# Fitting a nanobody to a SnoaL-like protein

The starting design is a 121-residue nanobody whose three binding loops, CDR1, CDR2 and CDR3, rest against the helices and loops of a SnoaL-like domain-containing protein.

Target sequence: MVDREKAQTPEDLTRLFVERSNAGDARGVAELYEPDAVMAYPPGEVTVGRAAIEALWASVLAHRPRFTPEPPLPTLLSGDLALTSTPPSDGAGARAQVARRQPDGTWLRVLDQPEFRRP

Starting nanobody: QVQLQESGGGLVQAGGSLRLSCTTSGFTSSTLFNSWFRQAPGEEREFVGAIMSFGYSRDYADSVKGRFTISRDNAKNTFYLQMNSLKTEDTAVYYCARTELRSDFKTYDVWGQGTQVTVSS

Folding the sequences together gives this model.
Amino acid sequence: MVDREKAQTPEDLTRLFVERSNAGDARGVAELYEPDAVMAYPPGEVTVGRAAIEALWASVLAHRPRFTPEPPLPTLLSGDLALTSTPPSDGAGARAQVARRQPDGTWLRVLDQPEFRRP
Amino acid sequence: QVQLQESGGGLVQAGGSLRLSCTTSGFTSSTLFNSWFRQAPGEEREFVGAIMSFGYSRDYADSVKGRFTISRDNAKNTFYLQMNSLKTEDTAVYYCARTELRSDFKTYDVWGQGTQVTVSS
């Protein structure tokens, strides 16, 4: 088992997502999500659960995409929940994720909207 | 079946600008990459640039970096190549491509038929 860094802040989740995606590590990306997390991707569909998110991301990473960090909006924090988000940019819609603080103080994603699209 | 159609090609003087469009018919919503390639007579097809759906990064060939910009309008299933400061070396047939993700998580590429860009001195 690979010993992977855990997110100490909600913002660490975005950094680790980019790093692990660029490393081709679909399992490591999926480990940023709670077991029952929901990702609103592919568009018009949802992918439910860590195992399904891993399978989805393995397919994406097979094309060796290059992810770059995006400037985020300020994190909204309330208790054990955080909203991280990125503004619309360059013709793409905003992104948002809800993260939850775990009992050990680290953070995992619970909900992930990779792009809001105008109805 | 998904089909791509390029438009906006033509004849332009060196130093000028053109904007190419790539419009999708038969709409799918699950694109990983929107890409542009080009092919000059007697040359191999050359990568020009791409924009990813996830991560929103843009990647360009060194030969066009700083002069060409890819953008997209997801509501119209259209993406664009803005070409500025054109050089005679940019003369080629330009092709758009989409890398699509299916519901079974397999991917496939779709190509347009190409549009001619001719840059005169």
């Amino acid at each position: 088992m690979v010993d992977r860094e855990k997110a100490q802040t909600p913002e660490d989740l975005t950094r680790l997502f980019v790093e692990r995606s660029n490393a081709g590590d679909a399992r490591g990306v999926a480990e940023l999500y709670e077991p029952d997390a929901v990702m609103a991707y592919p568009p018009g569909e949802v992918t439910v659960g860590r195992a399904a998110i891993e399978a989805l991301w393995a397919s994406v990473l097979a094309h060796r995409p290059r992810f770059t960090p995006e400037p985020p909006l300020p994190t909204l924090l309330s208790g054990d929940l955080a909203l991280t988000s990125t503004p619309p940019s360059d013709g793409a819609g905003a992104r948002a994720q809800v993260a939850r603080r775990q009992p050990d103080g680290t953070w995992l994603r619970v909900l992930d909207q990779p792009e809001f699209r105008r109805p | 079946q998904v089909q791509l159609q390029e438009s906006g090609g033509g004849l332009v003087q060196a130093g000028g600008s053109l904007r190419l469009s790539c419009t999708t018919s038969g709409f799918t919503s699950s694109t990983l990459f929107n890409s542009w390639f080009r092919q000059a007579p007697g040359e191999e097809r050359e990568f020009v640039g791409a924009i990813m759906s996830f991560g929103y990064s843009r990647d360009y060939a060194d030969s066009v970096k700083g002069r060409f910009t890819i953008s997209r309008d997801n509501a119209k299933n259209t993406f664009y190549l803005q070409m500025n400061s054109l050089k005679t070396e940019d003369t080629a047939v330009y092709y758009c491509a989409r890398t699509e993700l299916r519901s079974d998580f397999k991917t496939y590429d779709v190509w347009g038929q190409g549009t001619q860009v001719t840059v005169s001195s």

Numbering runs sequentially along each chain, without an antibody scheme, and residues belong to the nanobody unless marked as the target's.

In CDR2, F54 sits among the target's F17, Y41, W57, F67 and P114, a largely aromatic pocket, while R58 forms a salt bridge with target D90. CDR1 lays L32 against target Y41 and V60, and CDR3 rests F105 on a helix at target A55 and L56.

All structures here are computed, and every effect on binding is a prediction from a model's assessment of the interface, with nothing measured. Each mutant is compared with its parent, the best design so far.

## The aromatic pocket and its rim

Problem: How does the design respond to R58Y in CDR2 with F105V in CDR3?

Solution: It ranks worse, and both mutations are dropped. Tyrosine cannot replace the salt bridge from R58 to target D90, and valine offers the target helix less surface than phenylalanine. Either could matter, but the mutant's placement is too uncertain to tell.

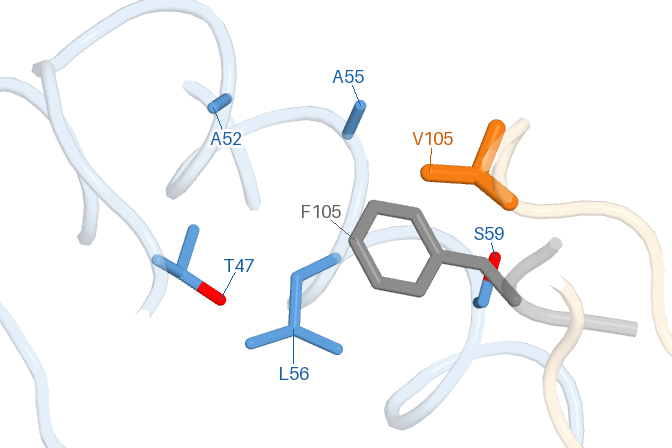
F105V beside target A55, L56 and S59, with the old side chain gray, the new one orange and target residues blue. Only one of the repeated predictions is pictured each time, with dashes for its possible hydrogen bonds; the text counts only contacts that most of the models share.

Problem: What comes of Y56G in CDR2 with T99V in CDR3?

Solution: The ranking hardly moves, so the parent stays. Glycine gives up the ring's packing on target E70, A92 and R95, while V99 settles against target H63. Framework residues R72 and N74 gain hydrogen bonds to the target backbone, which may offset the loss, though R72 also nears the like charge of target R95.

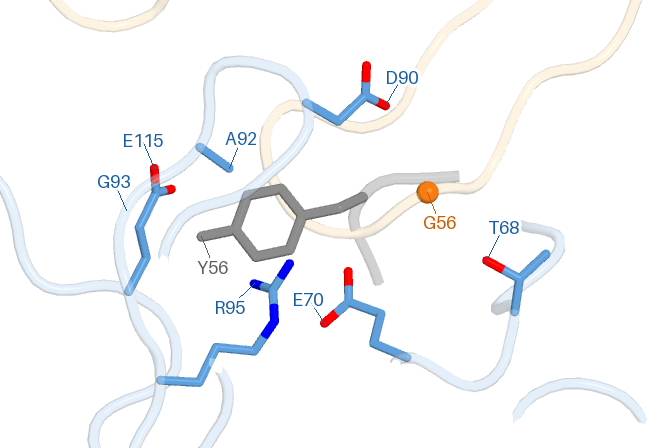
Y56G near target E70, D90, A92 and R95.

Problem: What happens with F54A and T99P?

Solution: This mutant ranks far worse and is discarded. No reliable pose emerges, so the reasons are inferred. Alanine removes the ring from the target's aromatic pocket, and although T99 only grazes target H63, proline there could distort CDR3.

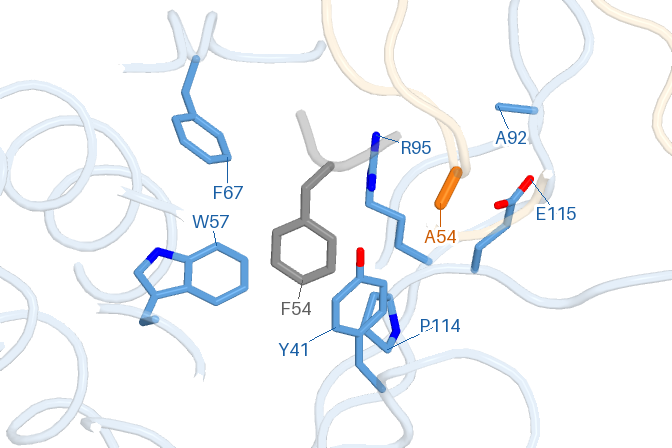
F54A laid onto the parent's pose, among target Y41, W57, F67 and P114.

Problem: Where do Y56H, S57A and T99Y leave the design?

Solution: They rank far worse, and the parent stands. Alanine lacks the hydroxyl that S57 offers to the backbone of target R66, histidine shrinks the ring beside target A92, and tyrosine adds bulk near target H63. Without a dependable structure, the blame cannot be divided.

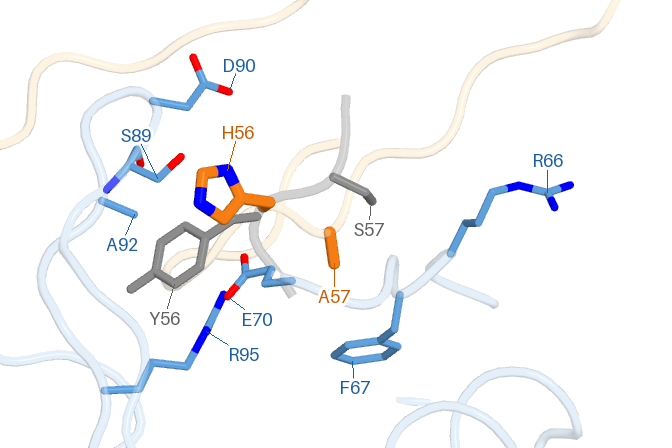
Y56H and S57A near target R66, E70, A92 and R95.

Problem: How about Y56H with R58F and T107H?

Solution: The trio ranks worse and is not kept. Phenylalanine can make neither the salt bridge nor the side-chain hydrogen bond of R58 to target D90, and histidine may not reproduce the hydrogen bond from T107 to target H63. The new contacts are unresolved.

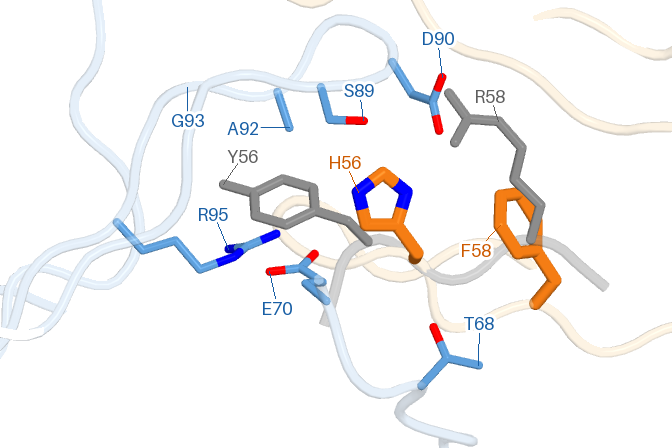
Y56H and R58F near target E70, D90 and R95.

Problem: Do S30T in CDR1 and G55R in CDR2 change the ranking?

Solution: It stays about level, and the parent remains. Position 30 only brushes the target with either side chain. R55 packs against target F67 and R95 and forms a salt bridge with target E70, but repulsion from that same target R95 may cancel the benefit.

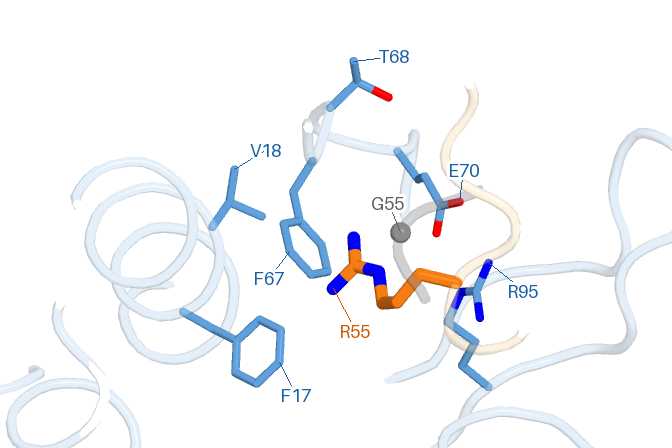
G55R beside target F67, E70 and R95.

Problem: What do three CDR2 mutations, M52Q, F54W and Y56D, do together?

Solution: They rank far worse and are set aside. The model cannot place this mutant with confidence. Plausibly, glutamine is too polar for the contact of M52 with target P65 and F67, tryptophan crowds the pocket, or aspartate repels target E70.

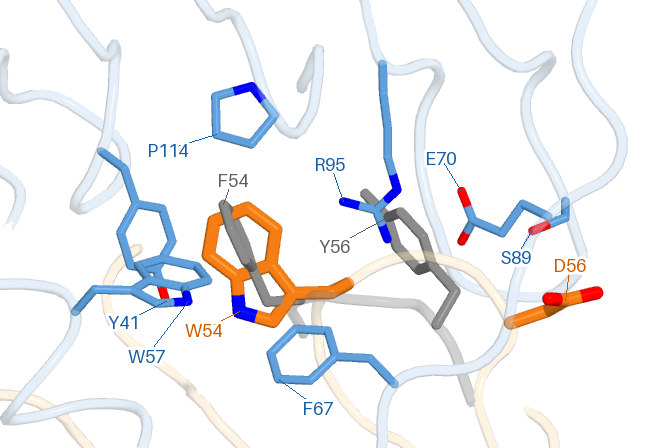
F54W and Y56D among target Y41, W57, F67 and E70.

Problem: How does F54R fare alongside F105Y?

Solution: The pair ranks worse, leaving the parent in place. Arginine would bring a charge into the largely nonpolar pocket around F54, whereas tyrosine keeps a ring for target A55 and L56. That makes F54R the likelier cause, though there is no trustworthy pose to confirm it.

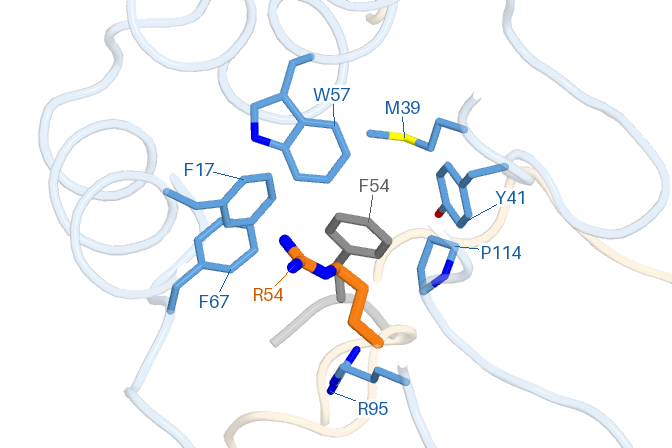
F54R laid onto the parent's pose, among target F17, Y41, W57 and F67.

## Around target V60, H63 and F67

Problem: What is the effect of M52L, Y56G and T107Q?

Solution: A worse ranking follows, and none is kept. Branched leucine replaces flexible methionine against target P65 and F67, the ring at 56 disappears, and the partner of target H63 grows longer. With the complex poorly defined, contacts cannot say which matters.

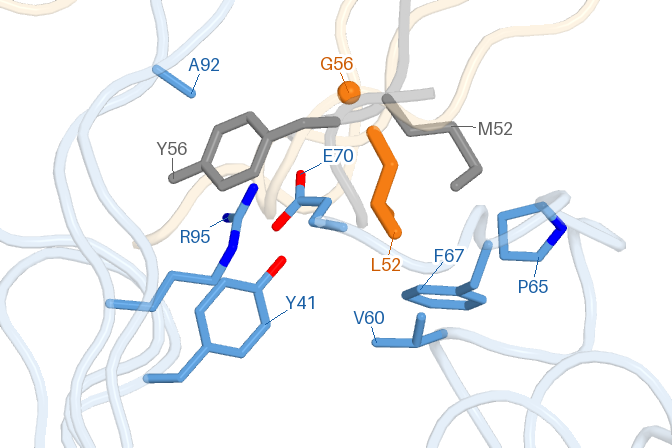
M52L and Y56G near target P65, F67, E70 and R95.

Problem: And if M52L is paired with L32Q in CDR1?

Solution: The mutant ranks far worse and is dropped. It has no convincing docked position. In the parent, L32 covers target Y41 and V60, and a polar amide probably suits that hydrophobic patch poorly, although M52L may contribute too.

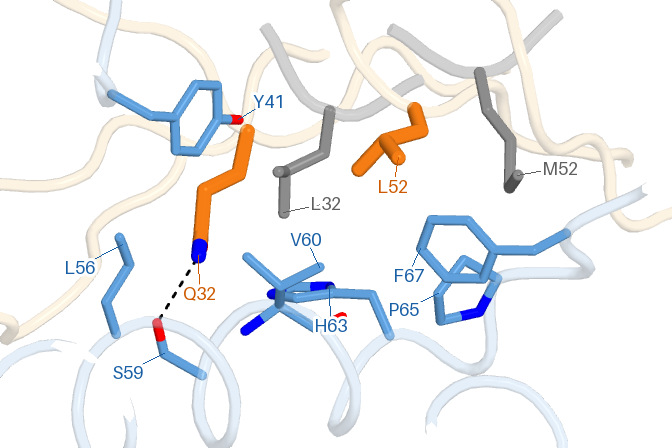
L32Q and M52L near target Y41, V60, P65 and F67.

Problem: How do R58H, F105I and T107E compare with the parent?

Solution: They rank worse, so the parent continues. Mostly neutral histidine is an unlikely substitute in the salt bridge to target D90, isoleucine removes the ring from the target helix, and glutamate puts a charge beside target H63. These are chemical guesses, since the pose is uncertain.

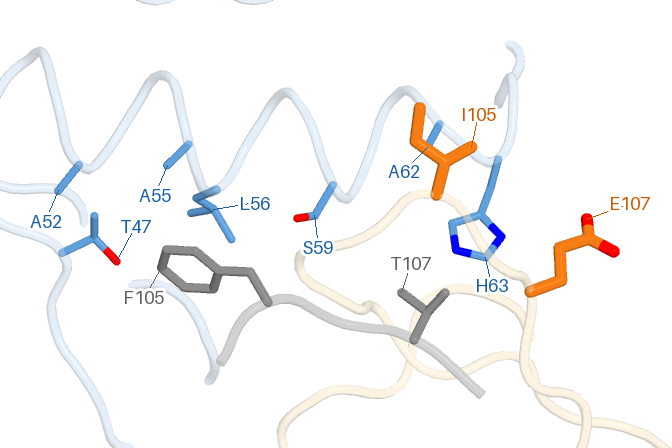
F105I and T107E laid onto the parent's pose, beside target A55, L56, S59 and H63.

Problem: What follows from M52S, F54L and R58N?

Solution: The result is far worse and is rejected. All three side chains shrink, which probably costs packing around target F67 as well as the charge pairing with target D90. No firm structure shows what replaces them.

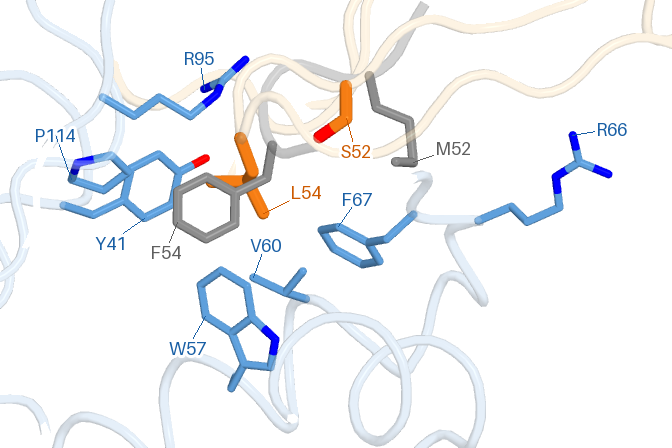
F54L and M52S among target Y41, W57, V60 and F67.

Problem: What do Y56G and T107Q do when M52 is left alone?

Solution: They roughly tie with the parent, which is retained. G56 loses most of the ring's contacts, but Q107 still hydrogen-bonds to target H63. The nanobody shifts, trading some packing on target P65 and F67 for hydrogen bonds from T31 to target Y41 and from R72 to target D90. Since the same pair ranks worse with M52L, leucine appears to be a liability in this setting.

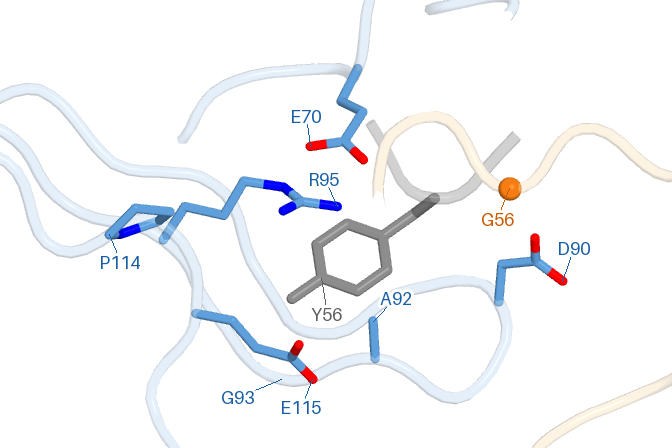
Y56G near target E70, D90, A92 and R95.

## CDR2 and the target's loops

Problem: Where does the combination of F54V, Y56N and F105Y land?

Solution: It ranks far better and becomes the new parent. V54 keeps contact with target Y41 but exchanges the rest of the pocket for target P43 and E115. N56 lies against target D90. Y105 preserves the old helix contacts, including the backbone hydrogen bond to target S59, and also reaches target A52.

Meanwhile, L32 gains a backbone hydrogen bond to target Y41 and packing against target P42 and S59. The gain may come from a closer fit across all three loops, and no single mutation can take the credit.

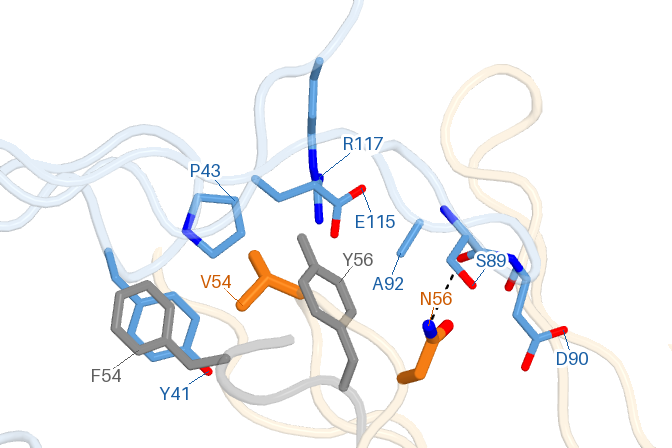
F54V and Y56N, with the old binder laid onto the new pose, near target Y41, P43, D90 and E115.

Problem: On this parent, what do M52F and G55L bring?

Solution: They rank far worse and are not adopted. In the parent, M52 now touches target Y41, W57, V60 and F67, and the G55 backbone hydrogen-bonds to target E115. F52 trades the first two contacts for target P65, while L55 gives up the hydrogen bond and meets target W57, F67 and R95. L32 also loses its recent gains, suggesting that the added bulk unsettles the fit.

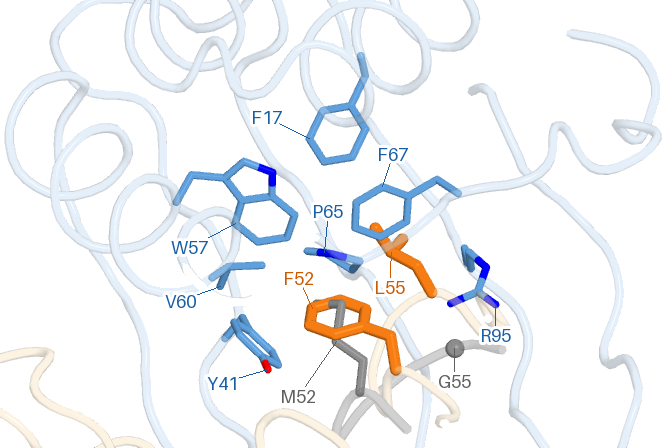
M52F and G55L among target W57, V60, P65, F67 and R95.

Problem: How do M52L, N56G and T107Q perform here?

Solution: The ranking is far worse, and the parent holds. Glycine removes the side chain resting on target D90 and may loosen CDR2, while leucine reshapes the hydrophobic contact at 52. T107 only skims the target in this parent. The mutant finds no clear pose, so the cause stays open.

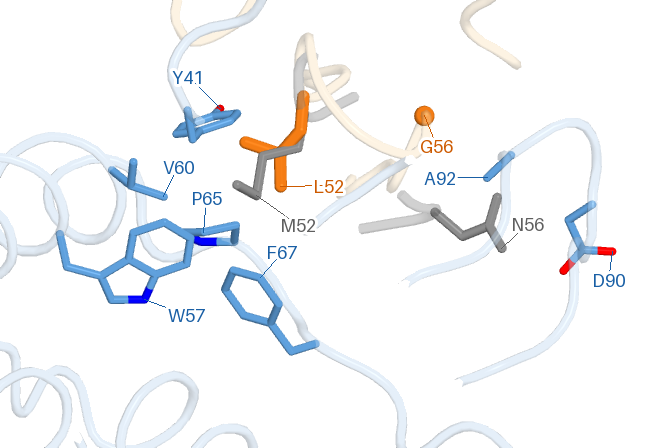
M52L and N56G near target W57, V60, F67 and D90.

Problem: What about M52L with another CDR2 mutation, D59N?

Solution: This pair ranks better, and both carry forward. Where D59 hardly meets the target, N59 hydrogen-bonds to the backbone of target H63 and packs against target R64. L52 keeps target V60 and F67 but lets go of target Y41 and W57, and R58 gains a backbone-to-backbone hydrogen bond with target R66.

Asparagine's side chain can donate a hydrogen bond, which charged aspartate cannot. That makes D59N the more plausible source of the gain, though it is never tested alone.

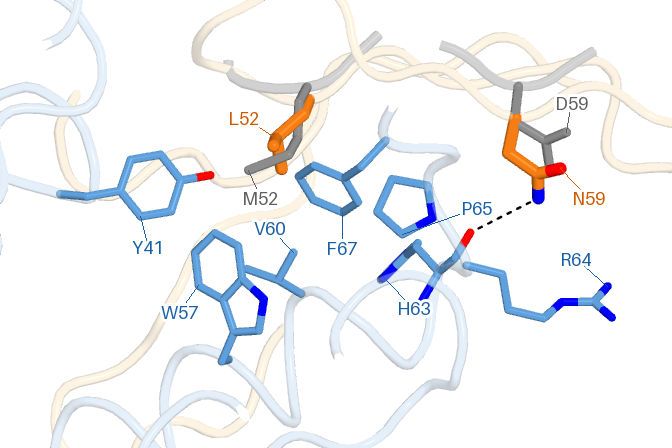
M52L and D59N near target V60, H63, R64 and F67.

Problem: How does the updated parent take N56S and S57M?

Solution: The mutant ranks far worse and is discarded. N56 and S57 hydrogen-bond to the backbone at target S89 and R66, respectively. S56 turns to target E70 instead, and M57 offers only packing, along target P65, R66 and F67. R58 also swaps its backbone pairing with target R66 for a bond to target D90. The extra packing apparently cannot make up for the disrupted network.

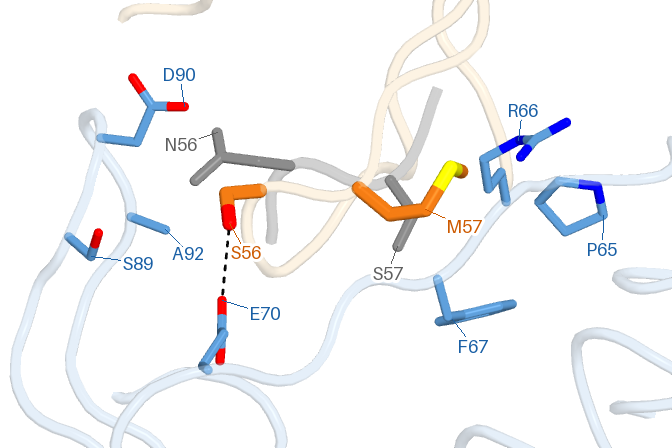
S57M and N56S near target R66, F67, E70 and S89.

Problem: What results from S53V with R58Y?

Solution: It ranks far worse, so neither is kept. S53 hydrogen-bonds to target Y41, packs against target P43 and bonds through its backbone to target R117, whereas V53 scarcely reaches any of them. L32 also loses its hydrogen bond to target Y41, and N56 its packing on target D90. Y58 retains the backbone pairing with target R66, which points to the missing serine hydroxyl as the likelier cause.

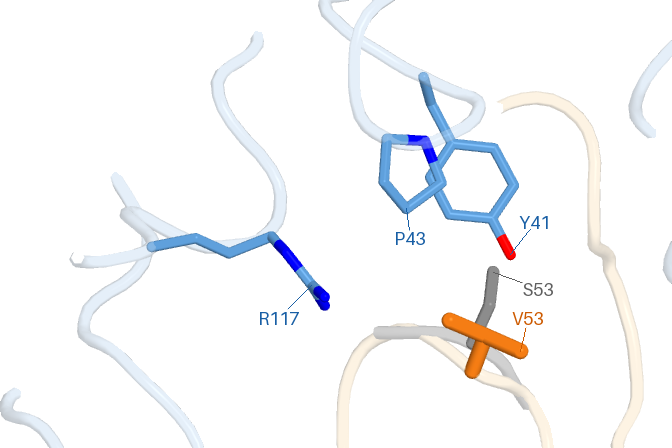
S53V beside target Y41, P43 and R117.

## The whole interface

The best design carries M52L, F54V, Y56N, D59N and F105Y. It ranks far better than the start, and its interface is predicted with confidence.

Final nanobody: QVQLQESGGGLVQAGGSLRLSCTTSGFTSSTLFNSWFRQAPGEEREFVGAILSVGNSRNYADSVKGRFTISRDNAKNTFYLQMNSLKTEDTAVYYCARTELRSDYKTYDVWGQGTQVTVSS

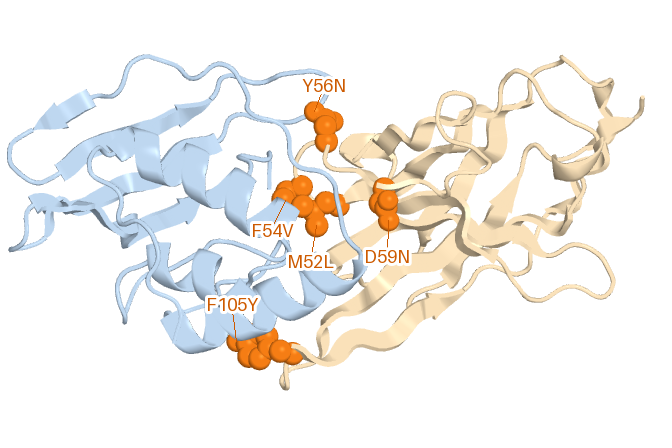
The final complex, with the target pale blue, the nanobody pale orange and the side chains that differ from the start as orange spheres.

The predictions favor a binder with a moderately sized hydrophobic center. L32, F33 and L52 together cover target Y41, V60, P65 and F67, while V54 and L101 meet target P43 and P42, respectively. An aromatic ring at 105, here tyrosine, suits the target helix. Filling the aromatic pocket with a ring at 54 is not required.

Around that center, the predictions favor compact CDR2 residues that make hydrogen bonds: S53 to target Y41, the G55 backbone to target E115, and N56, S57 and N59 to the target's backbone. In the final pose, R58 contributes through its backbone, and framework R72 forms a salt bridge with target E115.

Because the mutations come in groups, the cautions are inferences. The modelled interface disfavors combinations that put polar side chains at 32 or 52, a charge at 54, or an aliphatic residue at 105. Once CDR2 is hydrogen-bonded along the target's loops, the predictions favor keeping 53, 55 and 57 small and avoiding hydrophobic replacements that cost those bonds.